# A minibinder meets a Txe/YoeB toxin

The target, a Txe/YoeB family addiction module toxin from Flavobacteriales: MEIVFTIQAKEDLVFWKKSGIISVQNKISRMLEEISVNPHSLIGIGKPEKLKHNFSGCFSRRITVEHRLIYKVEREEIIILALRFHY

The starting design, a 91-residue minibinder: QEEPFSADELFELLDILEEFPPASSSSSLRIKVTVVFEDVEISVSGTYKEVLRQASAKFDEAAKRSRGSRSKNIRRMARKLKRLVKRVDSQ

Modelled complex:
């Protein structure tokens, strides 16, 4: 499936790139590859979980203690909503 | 529908993806981007290289259908994208 970055997600990627923390950048890379192959999986890097309430169809993976990768799985694409903070 | 990128936002994303591990030249990751520039909206999808090539070609076509300074600005955009394609292809 194809990945779509929101403007917020692009800003968050800029943050991570500027951080210089290579291990986090590599982890995000591996997450994106896993998500693209099996977007509904609840098994994988960062312990994917399905979100509830106003986040129907959204999932979360842990980047760090403080930061999450939030994505929405739609019919034909995966929308990366954010890569910083937790919801 | 997600909000389309501006040209500046597109180049920021492309610069990140060129260097950020997820979009390395060996990556099979597929992306989709919608961008608006000079009232022209294009949508492109595929690998990083495919997105670059498609965006360059689509803006090149749009420049032919535009006039005056708008056409010049769009051609400049298409050339900038073409230079990125050449750099990536030479790796």
């Amino acid at each position: 499936m194809e990945i779509v970055f929101t403007i917020q997600a692009k800003e968050d990627l800029v943050f991570w790139k500027k951080s210089g923390i290579i291990s986090v950048q590599n982890k995000i890379s591996r997450m994106l590859e896993e998500i693209s192959v099996n977007p509904h999986s609840l098994i994988g890097i960062g312990k994917p979980e399905k979100l509830k309430h106003n986040f129907s169809g959204c999932f979360s993976r842990r980047i760090t203690v403080e930061h999450r990768l939030i994505y929405k799985v739609e019919r034909e694409e995966i929308i990366i909503l954010a890569l910083r903070f937790h919801y | 529908q997600e909000e389309p990128f501006s040209a500046d936002e597109l180049f920021e994303l492309l610069d990140i993806l060129e260097e950020f591990p997820p979009a390395s030249s060996s990556s099979s990751l597929r992306i989709k981007v919608t961008v608006v520039f000079e009232d022209v909206e294009i949508s492109v999808s595929g690998t990083y290289k495919e997105v670059l090539r498609q965006a360059s070609a689509k803006f090149d076509e749009a420049a032919k259908r535009s006039r005056g300074s708008r056409s010049k600005n769009i051609r400049r955009m298409a050339r900038k994208l073409k230079r990125l394609v050449k750099r990536v292809d030479s790796q």

The site combines a target strand (Ile3 to Phe5) with a helical surface offering nonpolar Leu13 and Val14, charged Lys10 and Lys17, and polar Gln25 and Ser29. Below, target residues are marked as such, and all others are the binder's. Nothing was assayed: the structures and every effect on binding come from a model.

## The first helix and its surroundings

Step 1. Phe20 lies against target Leu13, Lys17, Gln25 and Ile28, while Ser28 grazes target Glu33. What follows from changing Phe20 to His and Ser28 to Ile?

Prediction: The variant ranks far worse. The binder shifts, with His20 hydrogen bonding to target Asn26 and Ile28 reaching target Val37. Polar histidine may suit the nonpolar patch poorly.

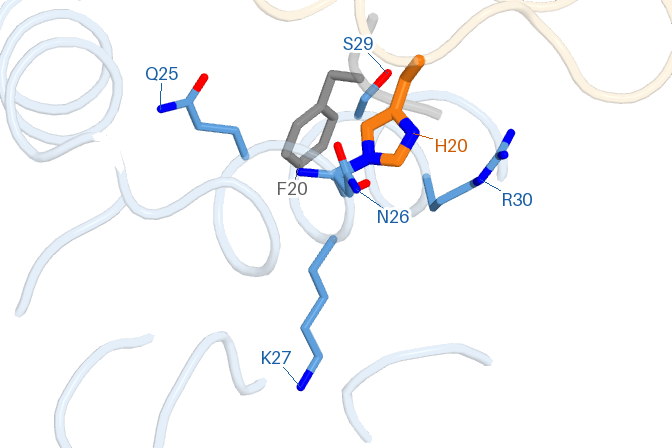
Phe20 to His near target Gln25, Asn26 and Ser29, with the old side chain gray, the new orange and target residues blue. In every panel, a dashed line is a polar contact in that particular model; only those that persist from model to model count as bonds in the text.

Step 2. Phe5 rests on target Phe5, Thr6, Ile7 and Lys10, and Leu13 on target Phe5 and Lys10. How do Phe5 to Met and Leu13 to Val fare?

Prediction: They are predicted to impair binding severely. No reliable pose emerges, perhaps because both smaller side chains leave gaps.

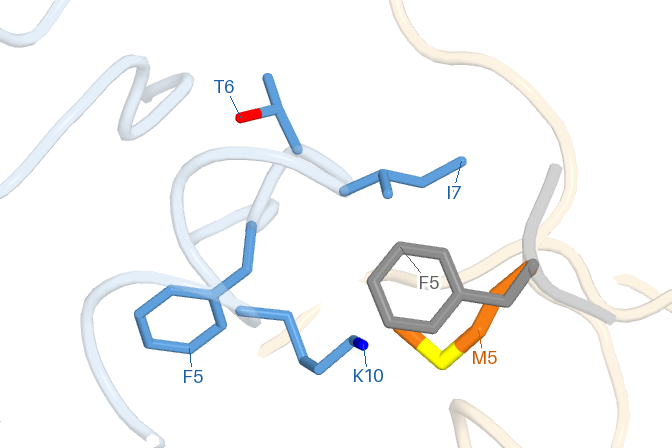
Phe5 to Met, overlaid on the earlier pose beside target Phe5, Ile7 and Lys10.

Step 3. Glu19 forms a salt bridge with target Lys17, and Pro22 skims target Ser29. What about Glu19 to Tyr with Pro22 to Ser?

Prediction: The pair is predicted to be tolerated, without gain, and is not kept. Tyr19 leans on target Lys17 and Ser22 on target Ser29, suggesting this salt bridge is dispensable.

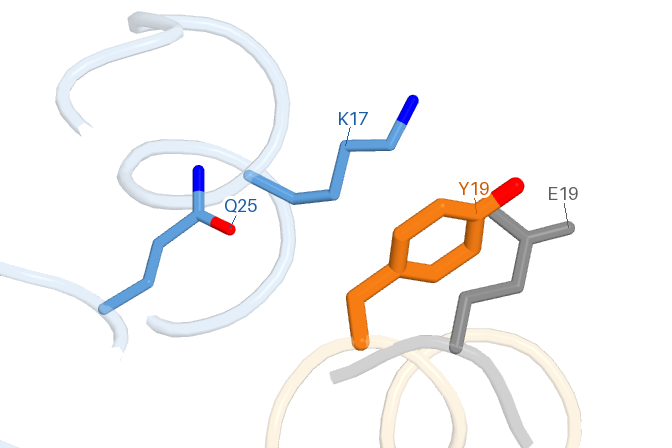
Glu19 to Tyr beside target Lys17 and Gln25.

Step 4. Leu17 contacts target Phe5. What happens with Leu17 to Tyr plus Glu19 to Gln, at that same salt bridge?

Prediction: This is computed to be highly unfavorable. The binder repositions, Gln19 hydrogen bonds to target Gln25, and Tyr17 only brushes target Phe5 and Leu32. Since Glu19 was replaceable, tyrosine's bulk is the likelier problem.

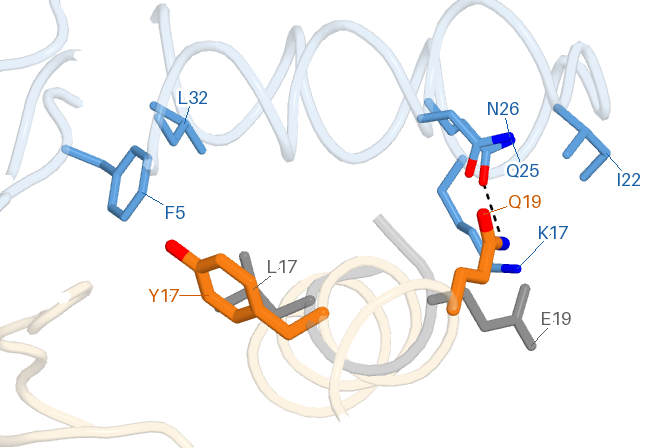
Leu17 to Tyr and Glu19 to Gln near target Phe5, Lys17 and Gln25.

Step 5. Glu19 still pairs with target Lys17, and Ser26 has no lasting target contact. Where do Glu19 to Ser and Ser26 to Ala lead?

Prediction: Together they are predicted to improve binding, giving a new best design so far. Both new residues make only faint contact, but Asp15 now bridges to target Lys17 and Ile16 packs against it. A smaller residue 19 may let that lysine settle, though Ala26 could also contribute.

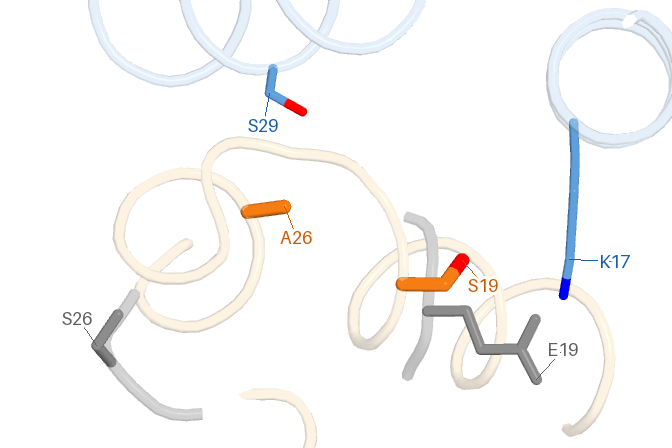
Glu19 to Ser and Ser26 to Ala beside target Lys17 and Ser29.

## Around the second helix and first strand

Step 6. Phe20 now also touches target Trp16, and Leu29 sits on target Ile3 and Leu32. What results from Phe20 to His and Leu29 to Arg?

Prediction: The design ranks much worse. Arg29 bridges to target Glu33, but the binder slides and His20 ends up at target Asn26 and Arg30. The new polar contacts apparently cannot replace the nonpolar packing.

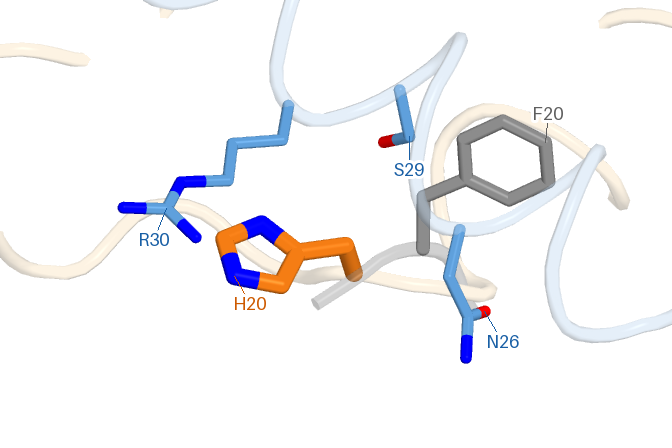
Phe20 to His near target Asn26, Ser29 and Arg30.

Step 7. Leu13 touches target Phe5, while Lys32 bonds to the backbone of target Ile3, contacts target Val4 and bridges to target Glu77. How do Leu13 to Met and Lys32 to Asn compare?

Prediction: They are predicted to diminish binding sharply. Met13 adds contact with target Lys10, but Asn32 keeps only the backbone bond. Losing lysine's reach and charge may be costly.

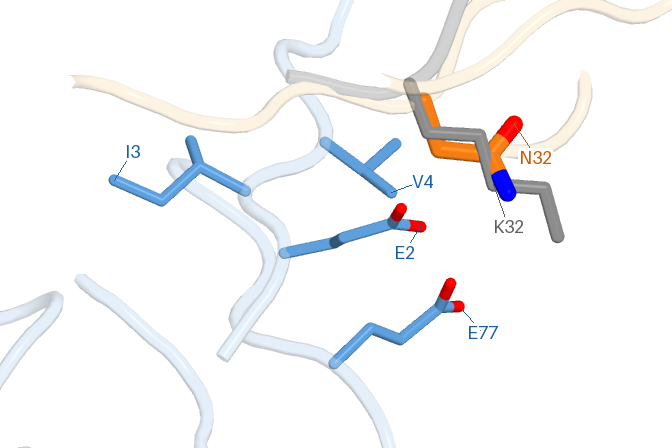
Lys32 to Asn beside target Ile3, Val4 and Glu77.

## Along the first helix

Step 8. Ile16 covers target Leu13, Val14 and Lys17, and Pro22 meets target Asn26. What comes of Ile16 to Met with Pro22 to Arg?

Prediction: The combination is predicted to be very damaging. Met16 trades target Val14 for target Gln25, Arg22 finds no stable partner, and Phe20 leaves target Leu13 and Trp16. Either change could be unsettling the aromatic packing.

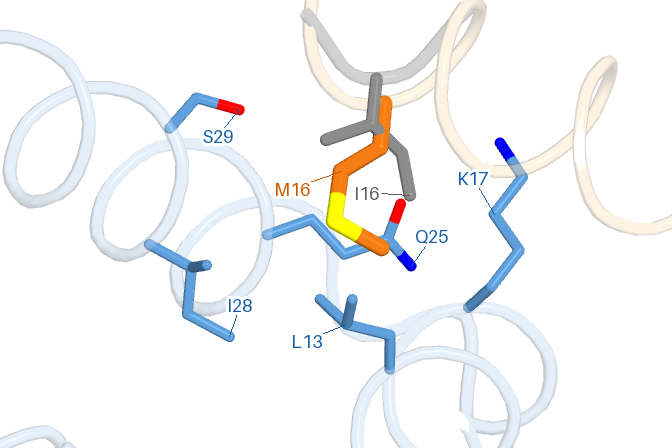
Ile16 to Met near target Leu13, Lys17 and Gln25.

Step 9. Glu9 lies against target Lys10, and Ile31 lightly touches the target strand. What if both shorten, Glu9 to Asp and Ile31 to Val?

Prediction: This ranks better and becomes the best design so far. Asp9 forms a salt bridge with target Lys10, while Val31 stays in light contact. The shorter acid may place its charge better, although neither change is tested alone.

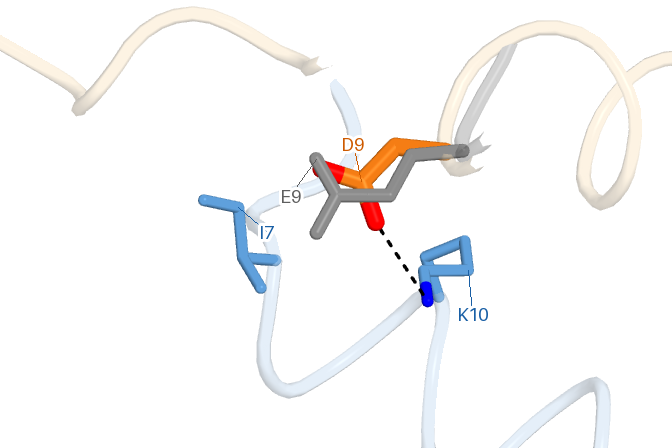
Glu9 to Asp beside target Ile7 and Lys10.

Step 10. Leu13 meets target Phe5, and Phe20 meets target Leu13, Trp16, Lys17 and Gln25. What is the effect of Leu13 to Ser and Phe20 to Met?

Prediction: A large loss of binding is predicted. In a displaced pose, Ser13 moves to target Leu13, Val14 and Lys17, and Met20 hardly reaches target Asn26. The original nonpolar side chains probably help hold the helix in register.

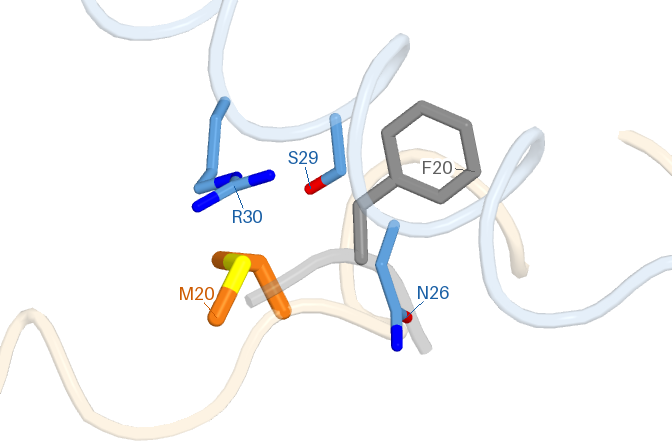
Phe20 to Met near target Asn26, Ser29 and Arg30.

## The loops and the third helix

Step 11. Leu29 rests on target Leu32, and Leu52 makes no steady contact with the target. Do Leu29 to Val and Leu52 to Val matter?

Prediction: The ranking hardly moves, and neither is kept. Val29 contacts target Glu33 instead and Val52 remains unengaged, so position 29 seems to accept a smaller nonpolar residue.

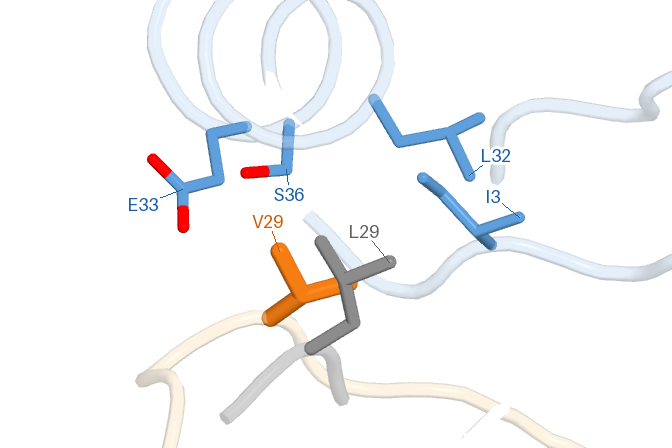
Leu29 to Val beside target Leu32 and Glu33.

Step 12. Glu2 touches target Ile79, while Pro21 lies on target Gln25 and Asn26 and bonds through its backbone to target Ser29. How about Glu2 to Pro and Pro21 to Phe?

Prediction: The pair is computed to be roughly neutral and is not adopted. Pro2 adds target Val4, and Phe21 moves to target Ser29, Leu32 and Glu33. These gains may offset lost packing by Ile16 and Phe20.

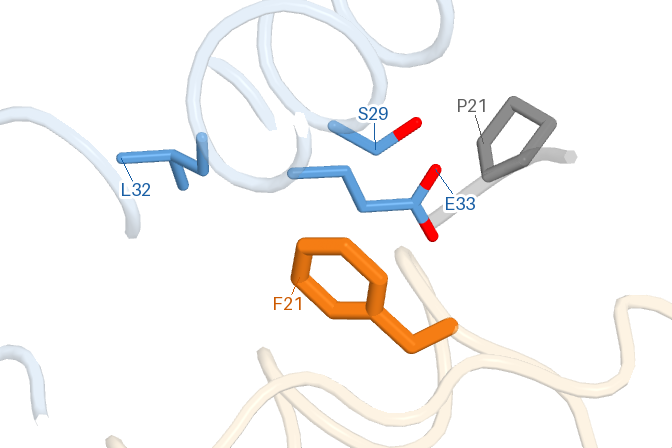
Pro21 to Phe near target Ser29, Leu32 and Glu33.

## The first strand and the helical face

Step 13. Phe5 sits on target Phe5, Thr6, Ile7 and Lys10, while Arg30 bridges to target Glu2 and pairs backbones with target Ile3. What do Phe5 to Ile and Arg30 to Met bring?

Prediction: They rank far worse. Met30 keeps the backbone bond and packs against target Glu2, but Ile5 only grazes target Ile7. The missing ring is a plausible cause.

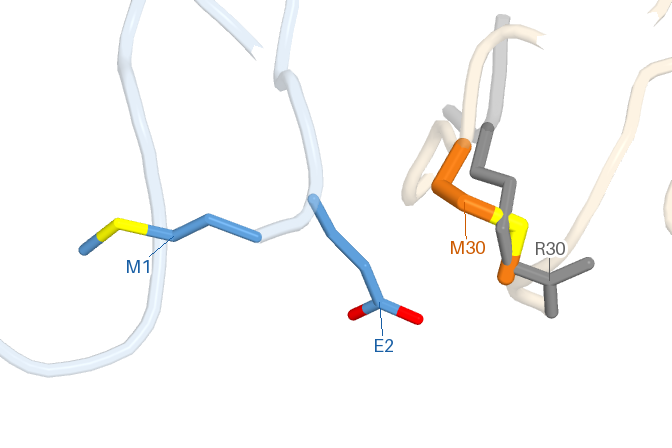
Arg30 to Met beside target Met1 and Glu2.

Step 14. Glu12 bridges to target Lys10 and touches target Val14, and Arg30 holds the target strand as before. What follows from Glu12 to Pro and Arg30 to Tyr?

Prediction: This is computed to be strongly unfavorable, with no dependable pose. Proline removes a charge and lacks the backbone hydrogen a helix needs, making it the likelier cause.

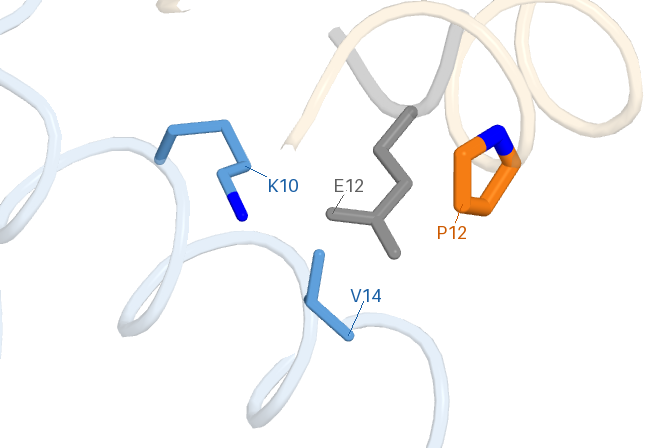
Glu12 to Pro, overlaid on the earlier pose beside target Lys10 and Val14.

Step 15. Leu13 contacts target Phe5, and Pro22 target Asn26. How does Leu13 to Trp fare alongside Pro22 to Arg?

Prediction: These are predicted to impair binding greatly. Trp13 touches target Phe5 and Lys10, but Glu12 loses its packing on that lysine, and Arg22 again lacks a partner. Crowding by tryptophan or the arginine itself could be responsible.

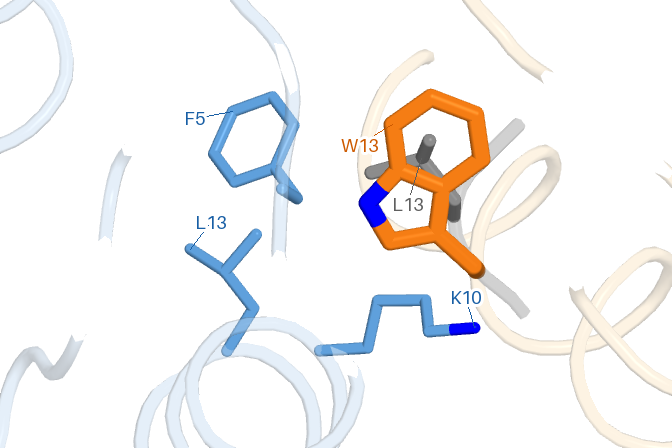
Leu13 to Trp beside target Phe5, Lys10 and Leu13.

Step 16. Asp15 bridges to target Lys17, and Arg30 to target Glu2. What happens with Asp15 to Glu and Arg30 to Phe?

Prediction: The variant ranks about the same and is not kept. Glu15 retains its bridge, while Phe30 packs against target Glu2 and preserves the backbone bond. Arginine's charge seems optional, pointing toward the partner changes in steps 13 and 14.

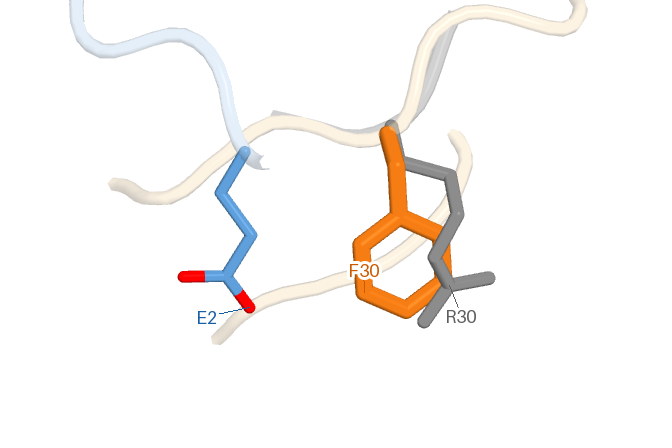
Arg30 to Phe beside target Glu2.

## What this target wants

The best design overall carries Glu9 to Asp, Glu19 to Ser, Ser26 to Ala and Ile31 to Val. It ranks better than the start, and its predicted interface is confident.

Final sequence: QEEPFSADDLFELLDILESFPPASSASSLRVKVTVVFEDVEISVSGTYKEVLRQASAKFDEAAKRSRGSRSKNIRRMARKLKRLVKRVDSQ

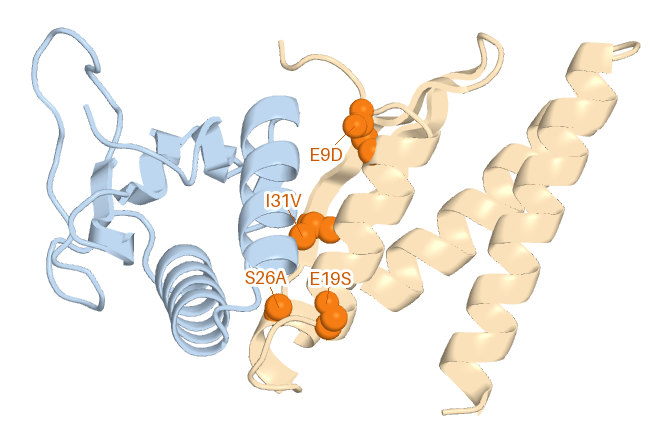
The final complex, with the target pale blue, the binder pale orange and changed side chains as orange spheres.

Although changes always came in pairs, the predictions favor a nonpolar spine: Phe5 and Leu13 against target Phe5, Ile16 over target Leu13 and Val14, and Phe20 by target Leu13 and Trp16. They also favor acids facing the target's lysines, with Asp9 and Glu12 at target Lys10, and Asp or Glu at 15 and a small Ser19 at target Lys17. The strand should keep its backbone pairing with target Ile3, and probably Lys32 for target Glu77.

Positions 2, 21 and 30 appear more forgiving. The predictions argue against replacing the spine residues, and against proline at 12, tyrosine at 17 and arginine at 22 or 29.